An asparagine in a loop near the target's N terminus anchors this site, drawing hydrogen bonds from the binder amid leucines, lysines and arginines. The target is 3-oxoacyl-[acyl-carrier-protein] reductase from Sporosarcina newyorkensis, possibly just one domain of it, and the binder is a nanobody. All structures and outcomes here come from comparing computed models, not from measurement.

Target sequence: MSRLGKLLNKVAVVTGAAQGIGARISERLLEDGATVAMLDVNFDHLEQTANKLDPLGERVLALKCDVADQTDVKNTFSTIYEKLGKIDILINNAGITRDAFLPLVKCFVRRKDTYYDLLSE

Starting nanobody: QVKLEESGGGSVQAGGSLRLSCAASGHTSRNRTMGWFRQVPGKEREGVARIMVRSKFIWYADSVRDRFTISQDNAKNTVYLQMNSLKLEDTAIYYCTLIADGDDDDDDDIEVWGQGTQVTVSS

The predicted pose of the binder on its target:
């Protein structure tokens, strides 16, 4: 498969995406052809990272989201669904547990087993 | 079963233009991606341009950016590739592609390739 074929029709969401592991995962998903919604509470850093990874704005949707705010999470995921039509992959790299986060967003995620929690103890 | 009908290839002098069309028939998800790959004989296929039909996000390979434009007519389930300022290195077989969500949330994407359309650019 070409470098663009592996995730060509996939939409991924990465929380905590402004820097660190979240940014690197976002980069790898883009390299594999995915469209990526990058979420972070620090929008200034997020926008800088998103512009670096996708300078033409073709495949990244950068959104400010405080994952500790349930209303913000629901509104943000509704916006992602509205703009991108689906969510195939969810990478939770922000500091919220799966038990608190997944019920808020489960209705938007197309594949229920495609949730990755990168929180470490 | 999804089928792709390609048209618009041919020969043109360098600097000229061609327009490729690709019409999809059969049932597909709204969450589908259509576009083109191209292949020079003896080399690997490479992506040229694609559009995510629902979100309208568009990607172009760097080698064709600003010269090629992909667009869609959803009423006809058709995408177009306008190829301007063609160069000798654009000579290739151009394959329309469609990738759509599977019928089931757990199914792999459906991937369909057209037969290929020759584009030849001469000096």

Numbering runs sequentially along each chain, not by an antibody scheme. Each round mutates the incumbent, the best nanobody so far.

## Round 1: Asp105→Glu

Asp105, in CDR3, rests against target Arg110 and makes a backbone hydrogen bond to target Arg111. With Asp105→Glu in place, predicted binding is about the same as for the starting design, which remains the incumbent. Glutamate keeps the charge and the bond, and the lost Arg110 packing seems to matter little.

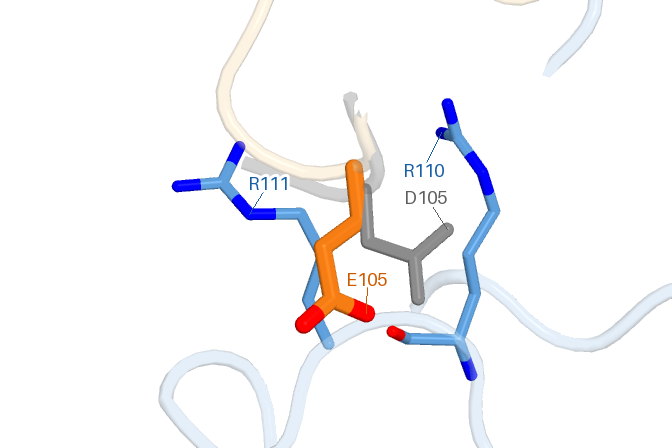
Asp105→Glu beside target Arg110 and Arg111, with the old side chain gray, the new one orange and target residues blue. Dashes in these pictures mark polar contacts in a single prediction; the discussion ignores those that don't recur across predictions.

## Round 2: Arg54→Pro

Arg54, in CDR2, lies against target Gly85 and hydrogen-bonds to its backbone. In the Arg54→Pro variant, modelled recognition matches that of the incumbent, which stays. Proline keeps only the packing, and binder Asn31 loses its bond to target Asn9. Binder Arg30 now bonds to the Gly85 backbone, perhaps compensating.

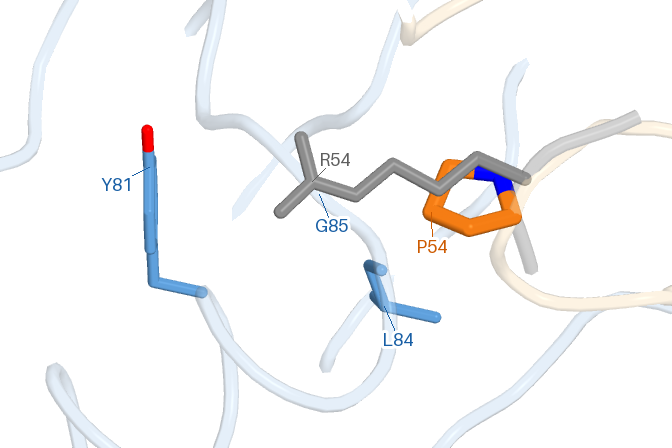
Arg54→Pro near target Tyr81, Leu84 and Gly85.

## Round 3: Arg32→Phe/Asp101→Arg/Asp105→Ser

Arg32, in CDR1, grazes target Asn9. In CDR3, Asp101 bonds to Asn9 and forms salt bridges with target Lys86 and Arg110, while Asp105 meets target Arg110 and Arg111. With all three mutated, predicted affinity falls, and the incumbent stands. The variant cannot be placed reliably. Arginine at 101 would face positive charges, a plausible but unisolated cause.

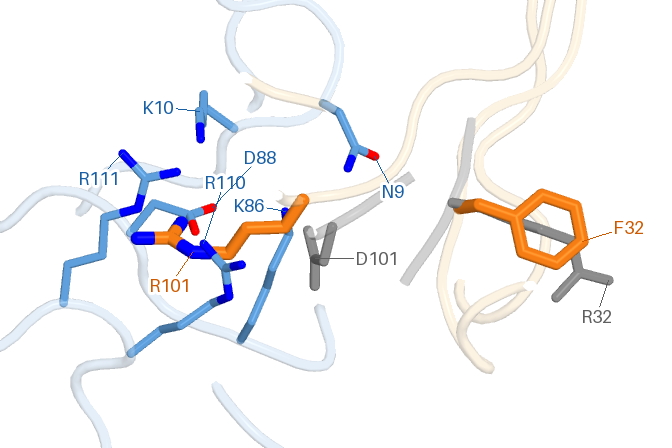
Asp101→Arg and Arg32→Phe, laid onto the earlier pose, near target Asn9, Lys86 and Arg110.

## Round 4: Phe57→Met

Phe57, in CDR2, covers target Thr35, Glu58, Arg59 and Leu84. Phe57→Met brings a predicted affinity gain and is carried forward. Methionine keeps these contacts except Glu58, and binder Asp107 loses its backbone bond to target Arg111. A flexible side chain may fit better, but the contacts alone do not explain the gain.

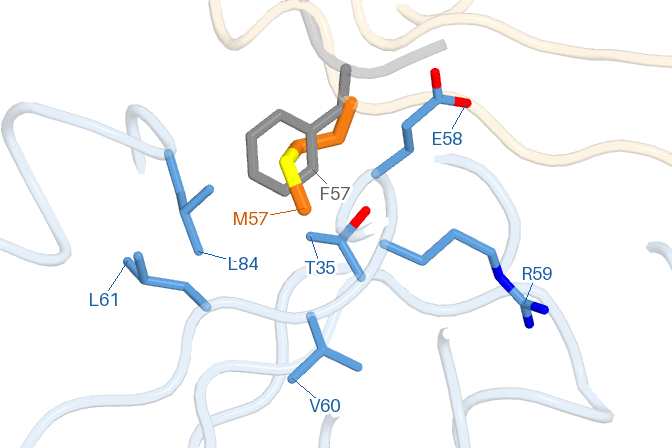
Phe57→Met among target Thr35, Glu58, Arg59 and Leu84.

## Round 5: Arg50→Trp

Arg50, in CDR2, touches target Leu8, bonds to the backbone of target Gly33 and sits near the like charge of target Arg59. With Arg50→Trp in place, computed binding is about the same, so the incumbent stays. Tryptophan retains only the Leu8 contact. Relief from repulsion may offset the lost hydrogen bond.

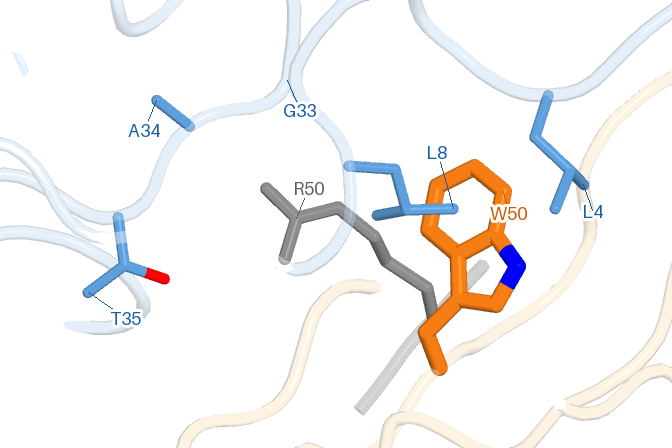
Arg50→Trp near target Leu4, Leu8 and Gly33.

## Round 6: Met57→Asp/Asp101→Ser/Asp105→Met

Met57 lies on target Thr35, Arg59 and Leu84, Asp101 pairs with target Lys86 and Arg110, and Asp105 currently has no stable partner. In this triple variant, predicted recognition is far poorer than in the incumbent, and it is dropped. No dependable pose emerges. Putting charge against a leucine and removing salt bridges could both contribute.

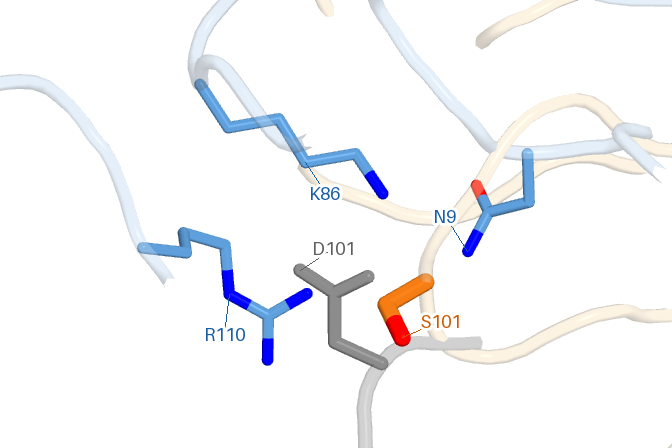
Asp101→Ser, laid onto the earlier pose, near target Asn9, Lys86 and Arg110.

## Round 7: Arg50→Asp

Arg50 still contacts target Leu8 and Gly33, close to target Arg59. When the binder takes Arg50→Asp, its expected affinity rises, making a new incumbent. Aspartate gives up the old contacts for a salt bridge with Arg59. Elsewhere, binder Trp59 reaches target Glu58, and target Asn9 trades its bond with binder Asp101 for one with the backbone of binder Ile99. Since neutral tryptophan brings no gain, attraction probably matters beyond merely removing repulsion.

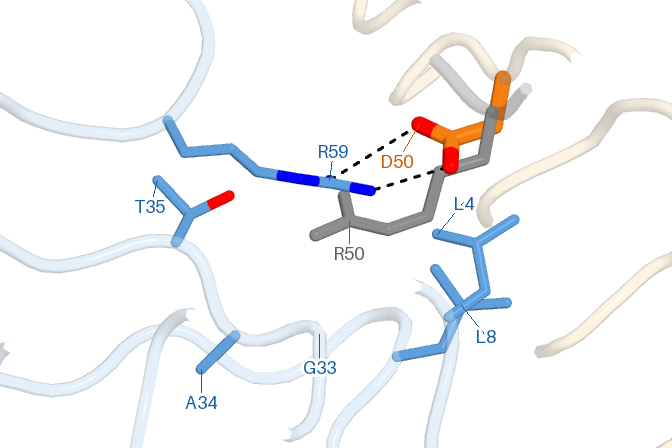
Arg50→Asp near target Leu8, Gly33 and Arg59.

## Round 8: Gly102→Thr

Gly102, in CDR3, only brushes target Arg110. Gly102→Thr gives predicted parity and is not kept. Threonine just skims target Lys112, suggesting a position at the interface's edge.

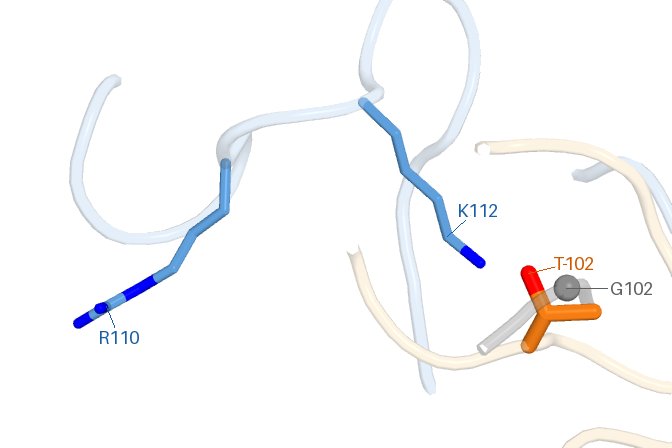
Gly102→Thr near target Arg110 and Lys112.

## Round 9: Asn31→Gln

Asn31, in CDR1, makes a backbone hydrogen bond to target Asn9 and leans on target Lys86. With Asn31→Gln in place, predicted binding is far weaker than for the incumbent, so asparagine stays. The pose is too uncertain to supply contacts. Glutamine offers the same amide one carbon farther out, so geometry is the likely problem.

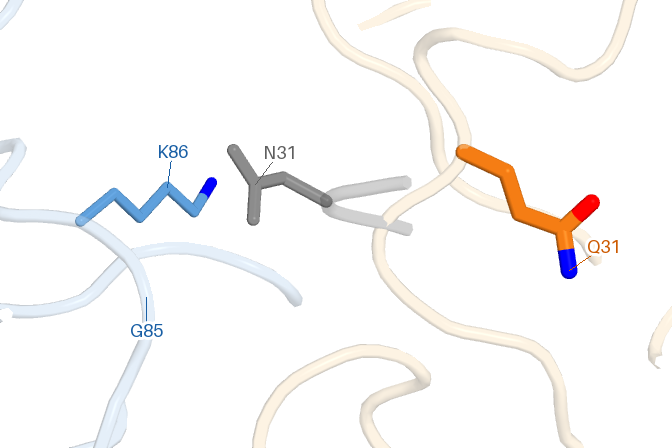
Asn31→Gln, laid onto the earlier pose, near target Gly85 and Lys86.

## Round 10: Thr33→Gln/Ser55→Asn/Asp109→Ala

Thr33, in CDR1, bonds to target Asn9 through backbone and side chain. Ser55, in CDR2, touches target Leu84, and Asp109, in CDR3, forms a salt bridge with target Lys10. In this variant, modelled recognition is level with the incumbent, which remains. Gln33 still bonds to Asn9, Asn55 adds a bond to the Leu84 backbone, and Ala109 loses the bridge. Gains and losses may cancel.

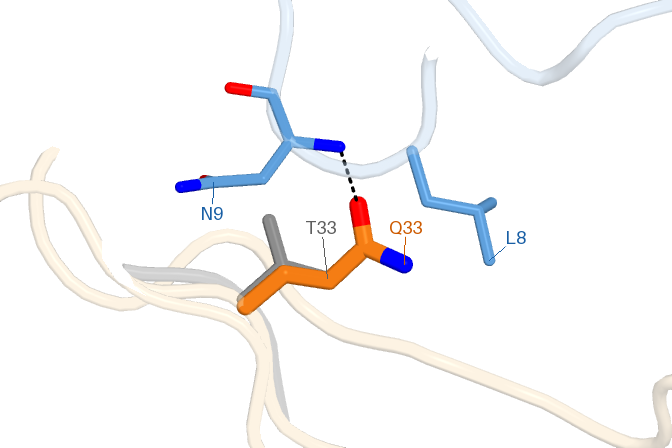
Thr33→Gln beside target Leu8 and Asn9.

## Round 11: Ser55→Leu

Ser55 sits against target Leu84, at the end of a helix. Modified by Ser55→Leu, the binder falls sharply in predicted affinity, and the mutation is discarded. Leucine still touches Leu84, but binder Arg54 leaves target Gly85 and binder Met57 leaves target Arg59. Its nonpolar bulk may displace these neighbours, whereas the similarly sized asparagine can settle through a hydrogen bond.

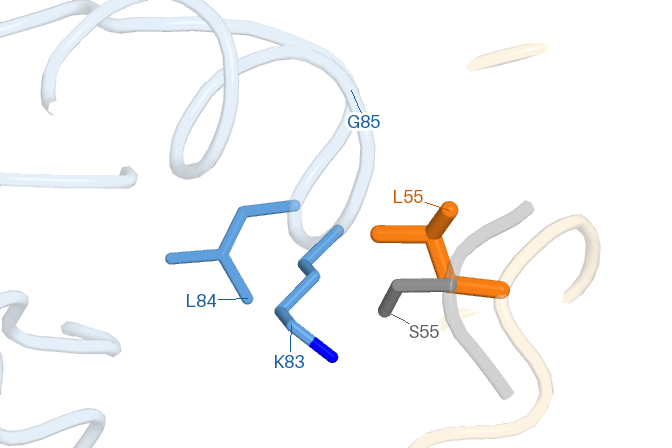
Ser55→Leu near target Lys83, Leu84 and Gly85.

## Round 12: Asp101→Leu/Gly102→Arg/Asp107→Thr

Asp101 bridges to target Lys86 and Arg110, Gly102 grazes Arg110, and Asp107 makes a backbone bond to target Arg111. This CDR3 variant shows a large predicted affinity loss and is set aside. It has no trustworthy pose. Removing two acids and adding a base probably suits this positive patch poorly, though no single mutation can be blamed.

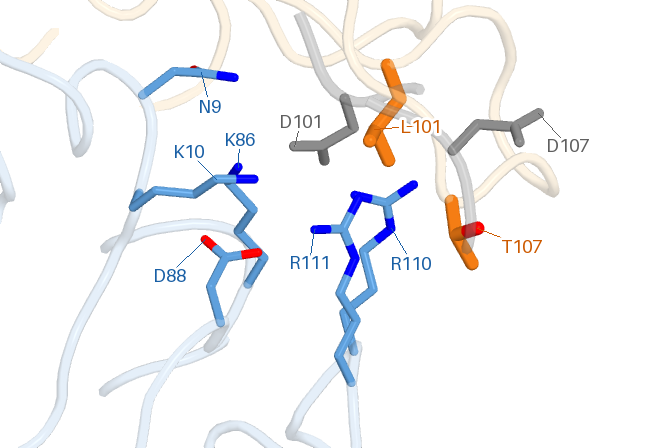
Asp101→Leu and Asp107→Thr, laid onto the earlier pose, near target Lys86, Arg110 and Arg111.

## Round 13: Thr33→Leu/Ile99→Ser/Ala100→Gln

Thr33 and CDR3's Ile99 both bond to target Asn9, which Ala100 just reaches. Ile99 also rests on target Leu8 and Asn9. With these mutations in place, computed binding is far weaker, and the incumbent holds. Leu33 packs without hydrogen bonding, Ser99 keeps only its backbone bond, and binder Asn31 loses its bond to Asn9. The loss likely reflects this network unravelling.

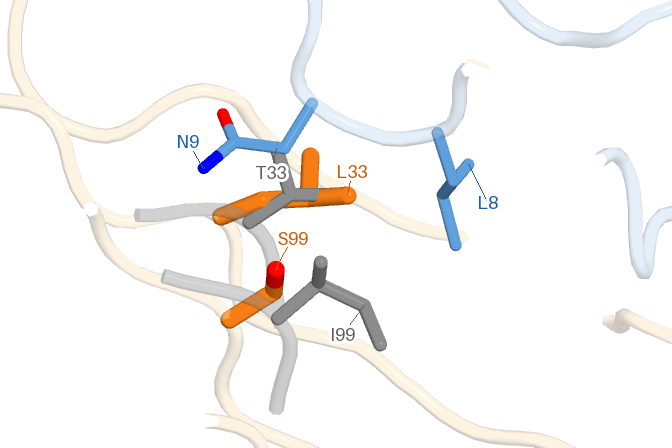
Thr33→Leu and Ile99→Ser beside target Leu8 and Asn9.

## Round 14: Ser55→Ala/Ile58→Met/Asp105→Glu

Ser55 touches target Leu84, CDR2's Ile58 skims target Glu58, and Asp105 makes a backbone bond to target Arg111. In this variant, predicted recognition improves over the incumbent, and all three mutations are carried forward. Each new residue keeps its predecessor's contact, while binder Arg54 loses its bond to target Gly85, so the contacts leave the gain unexplained. Asp105→Glu alone is neutral in round 1, but in a different background, and credit cannot be assigned.

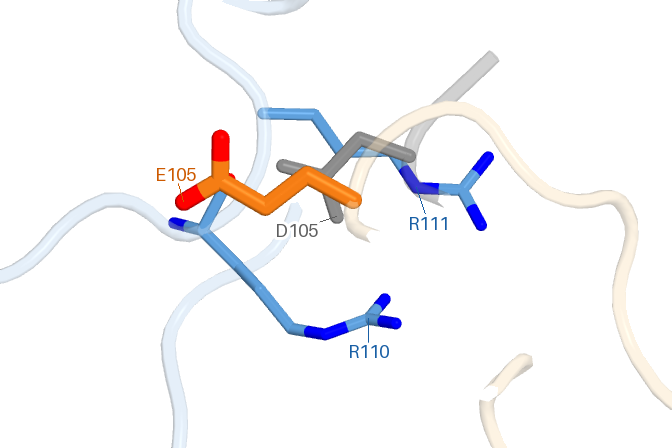
Asp105→Glu beside target Arg110 and Arg111.

## Round 15: Ile99→Val

Ile99 lies against target Leu8 and Asn9, with a backbone bond to the latter. Under Ile99→Val, expected affinity holds steady, and the incumbent stays. The shorter valine loses Leu8 but keeps both Asn9 interactions, which may be the more important ones.

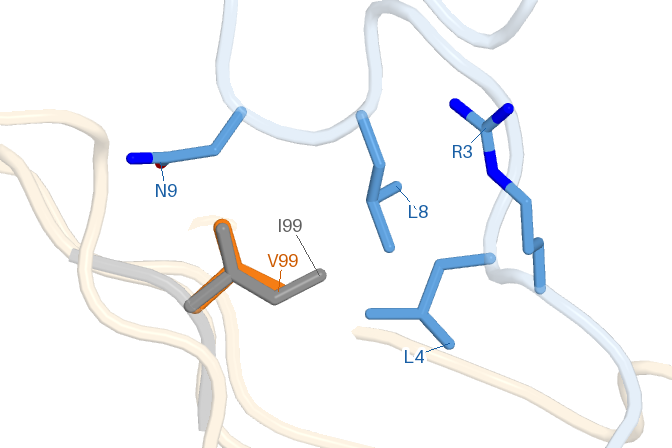
Ile99→Val near target Leu4, Leu8 and Asn9.

## Round 16: Asn31→Arg

Asn31 still has its backbone bond to target Asn9 and its contact with target Lys86. Asn31→Arg yields a predicted affinity loss and is not adopted. Arginine preserves both contacts and adds target Gly85, but brings its charge near target Arg110. Repulsion is plausible, and the glutamine result suggests that extra length is also unwelcome.

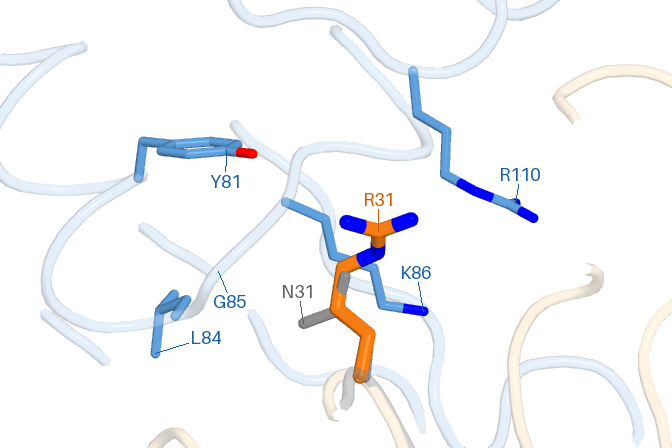
Asn31→Arg near target Gly85, Lys86 and Arg110.

## Round 17: Asp108→Pro

Asp108, in CDR3, makes only glancing contact with target Arg111. With Asp108→Pro in place, predicted binding is about the same, leaving the incumbent unchanged. Proline finds no lasting partner, suggesting that not every acid in this loop is needed.

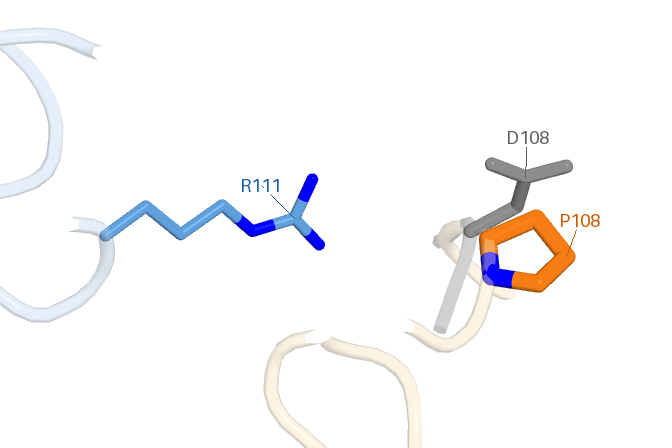
Asp108→Pro near target Arg111.

## What this target wants

The best design overall is that of round 14, carrying Arg50→Asp/Ser55→Ala/Phe57→Met/Ile58→Met/Asp105→Glu. It is predicted to bind far better than the start, with moderate confidence in the modelled interface.

Final nanobody: QVKLEESGGGSVQAGGSLRLSCAASGHTSRNRTMGWFRQVPGKEREGVADIMVRAKMMWYADSVRDRFTISQDNAKNTVYLQMNSLKLEDTAIYYCTLIADGDDEDDDDIEVWGQGTQVTVSS

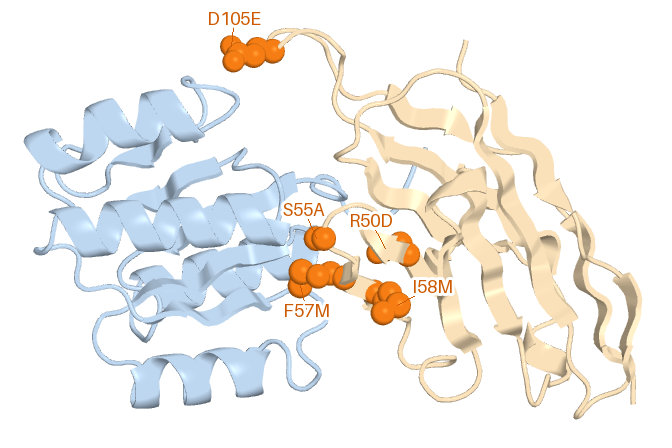
The whole final complex, with the target pale blue, the binder pale orange and side chains that differ from the start as orange spheres.

The predictions favor a binder that surrounds target Asn9, using asparagine at binder position 31, a hydrogen-bonding side chain at 33 and a branched hydrophobe at 99. They favor acids facing the target's bases: Asp50 opposite target Arg59, and Asp101 opposite target Lys86 and Arg110. Every variant lacking Asp101 fares worse, although each carries other mutations too. Beside target Thr35 and Leu84, they favor methionine at binder position 57 and a small residue at 55.

They argue against longer side chains at binder position 31, nonpolar bulk at 55, stripping the contacts around target Asn9, and shifting CDR3 toward positive charge where it faces the target's lysines and arginines.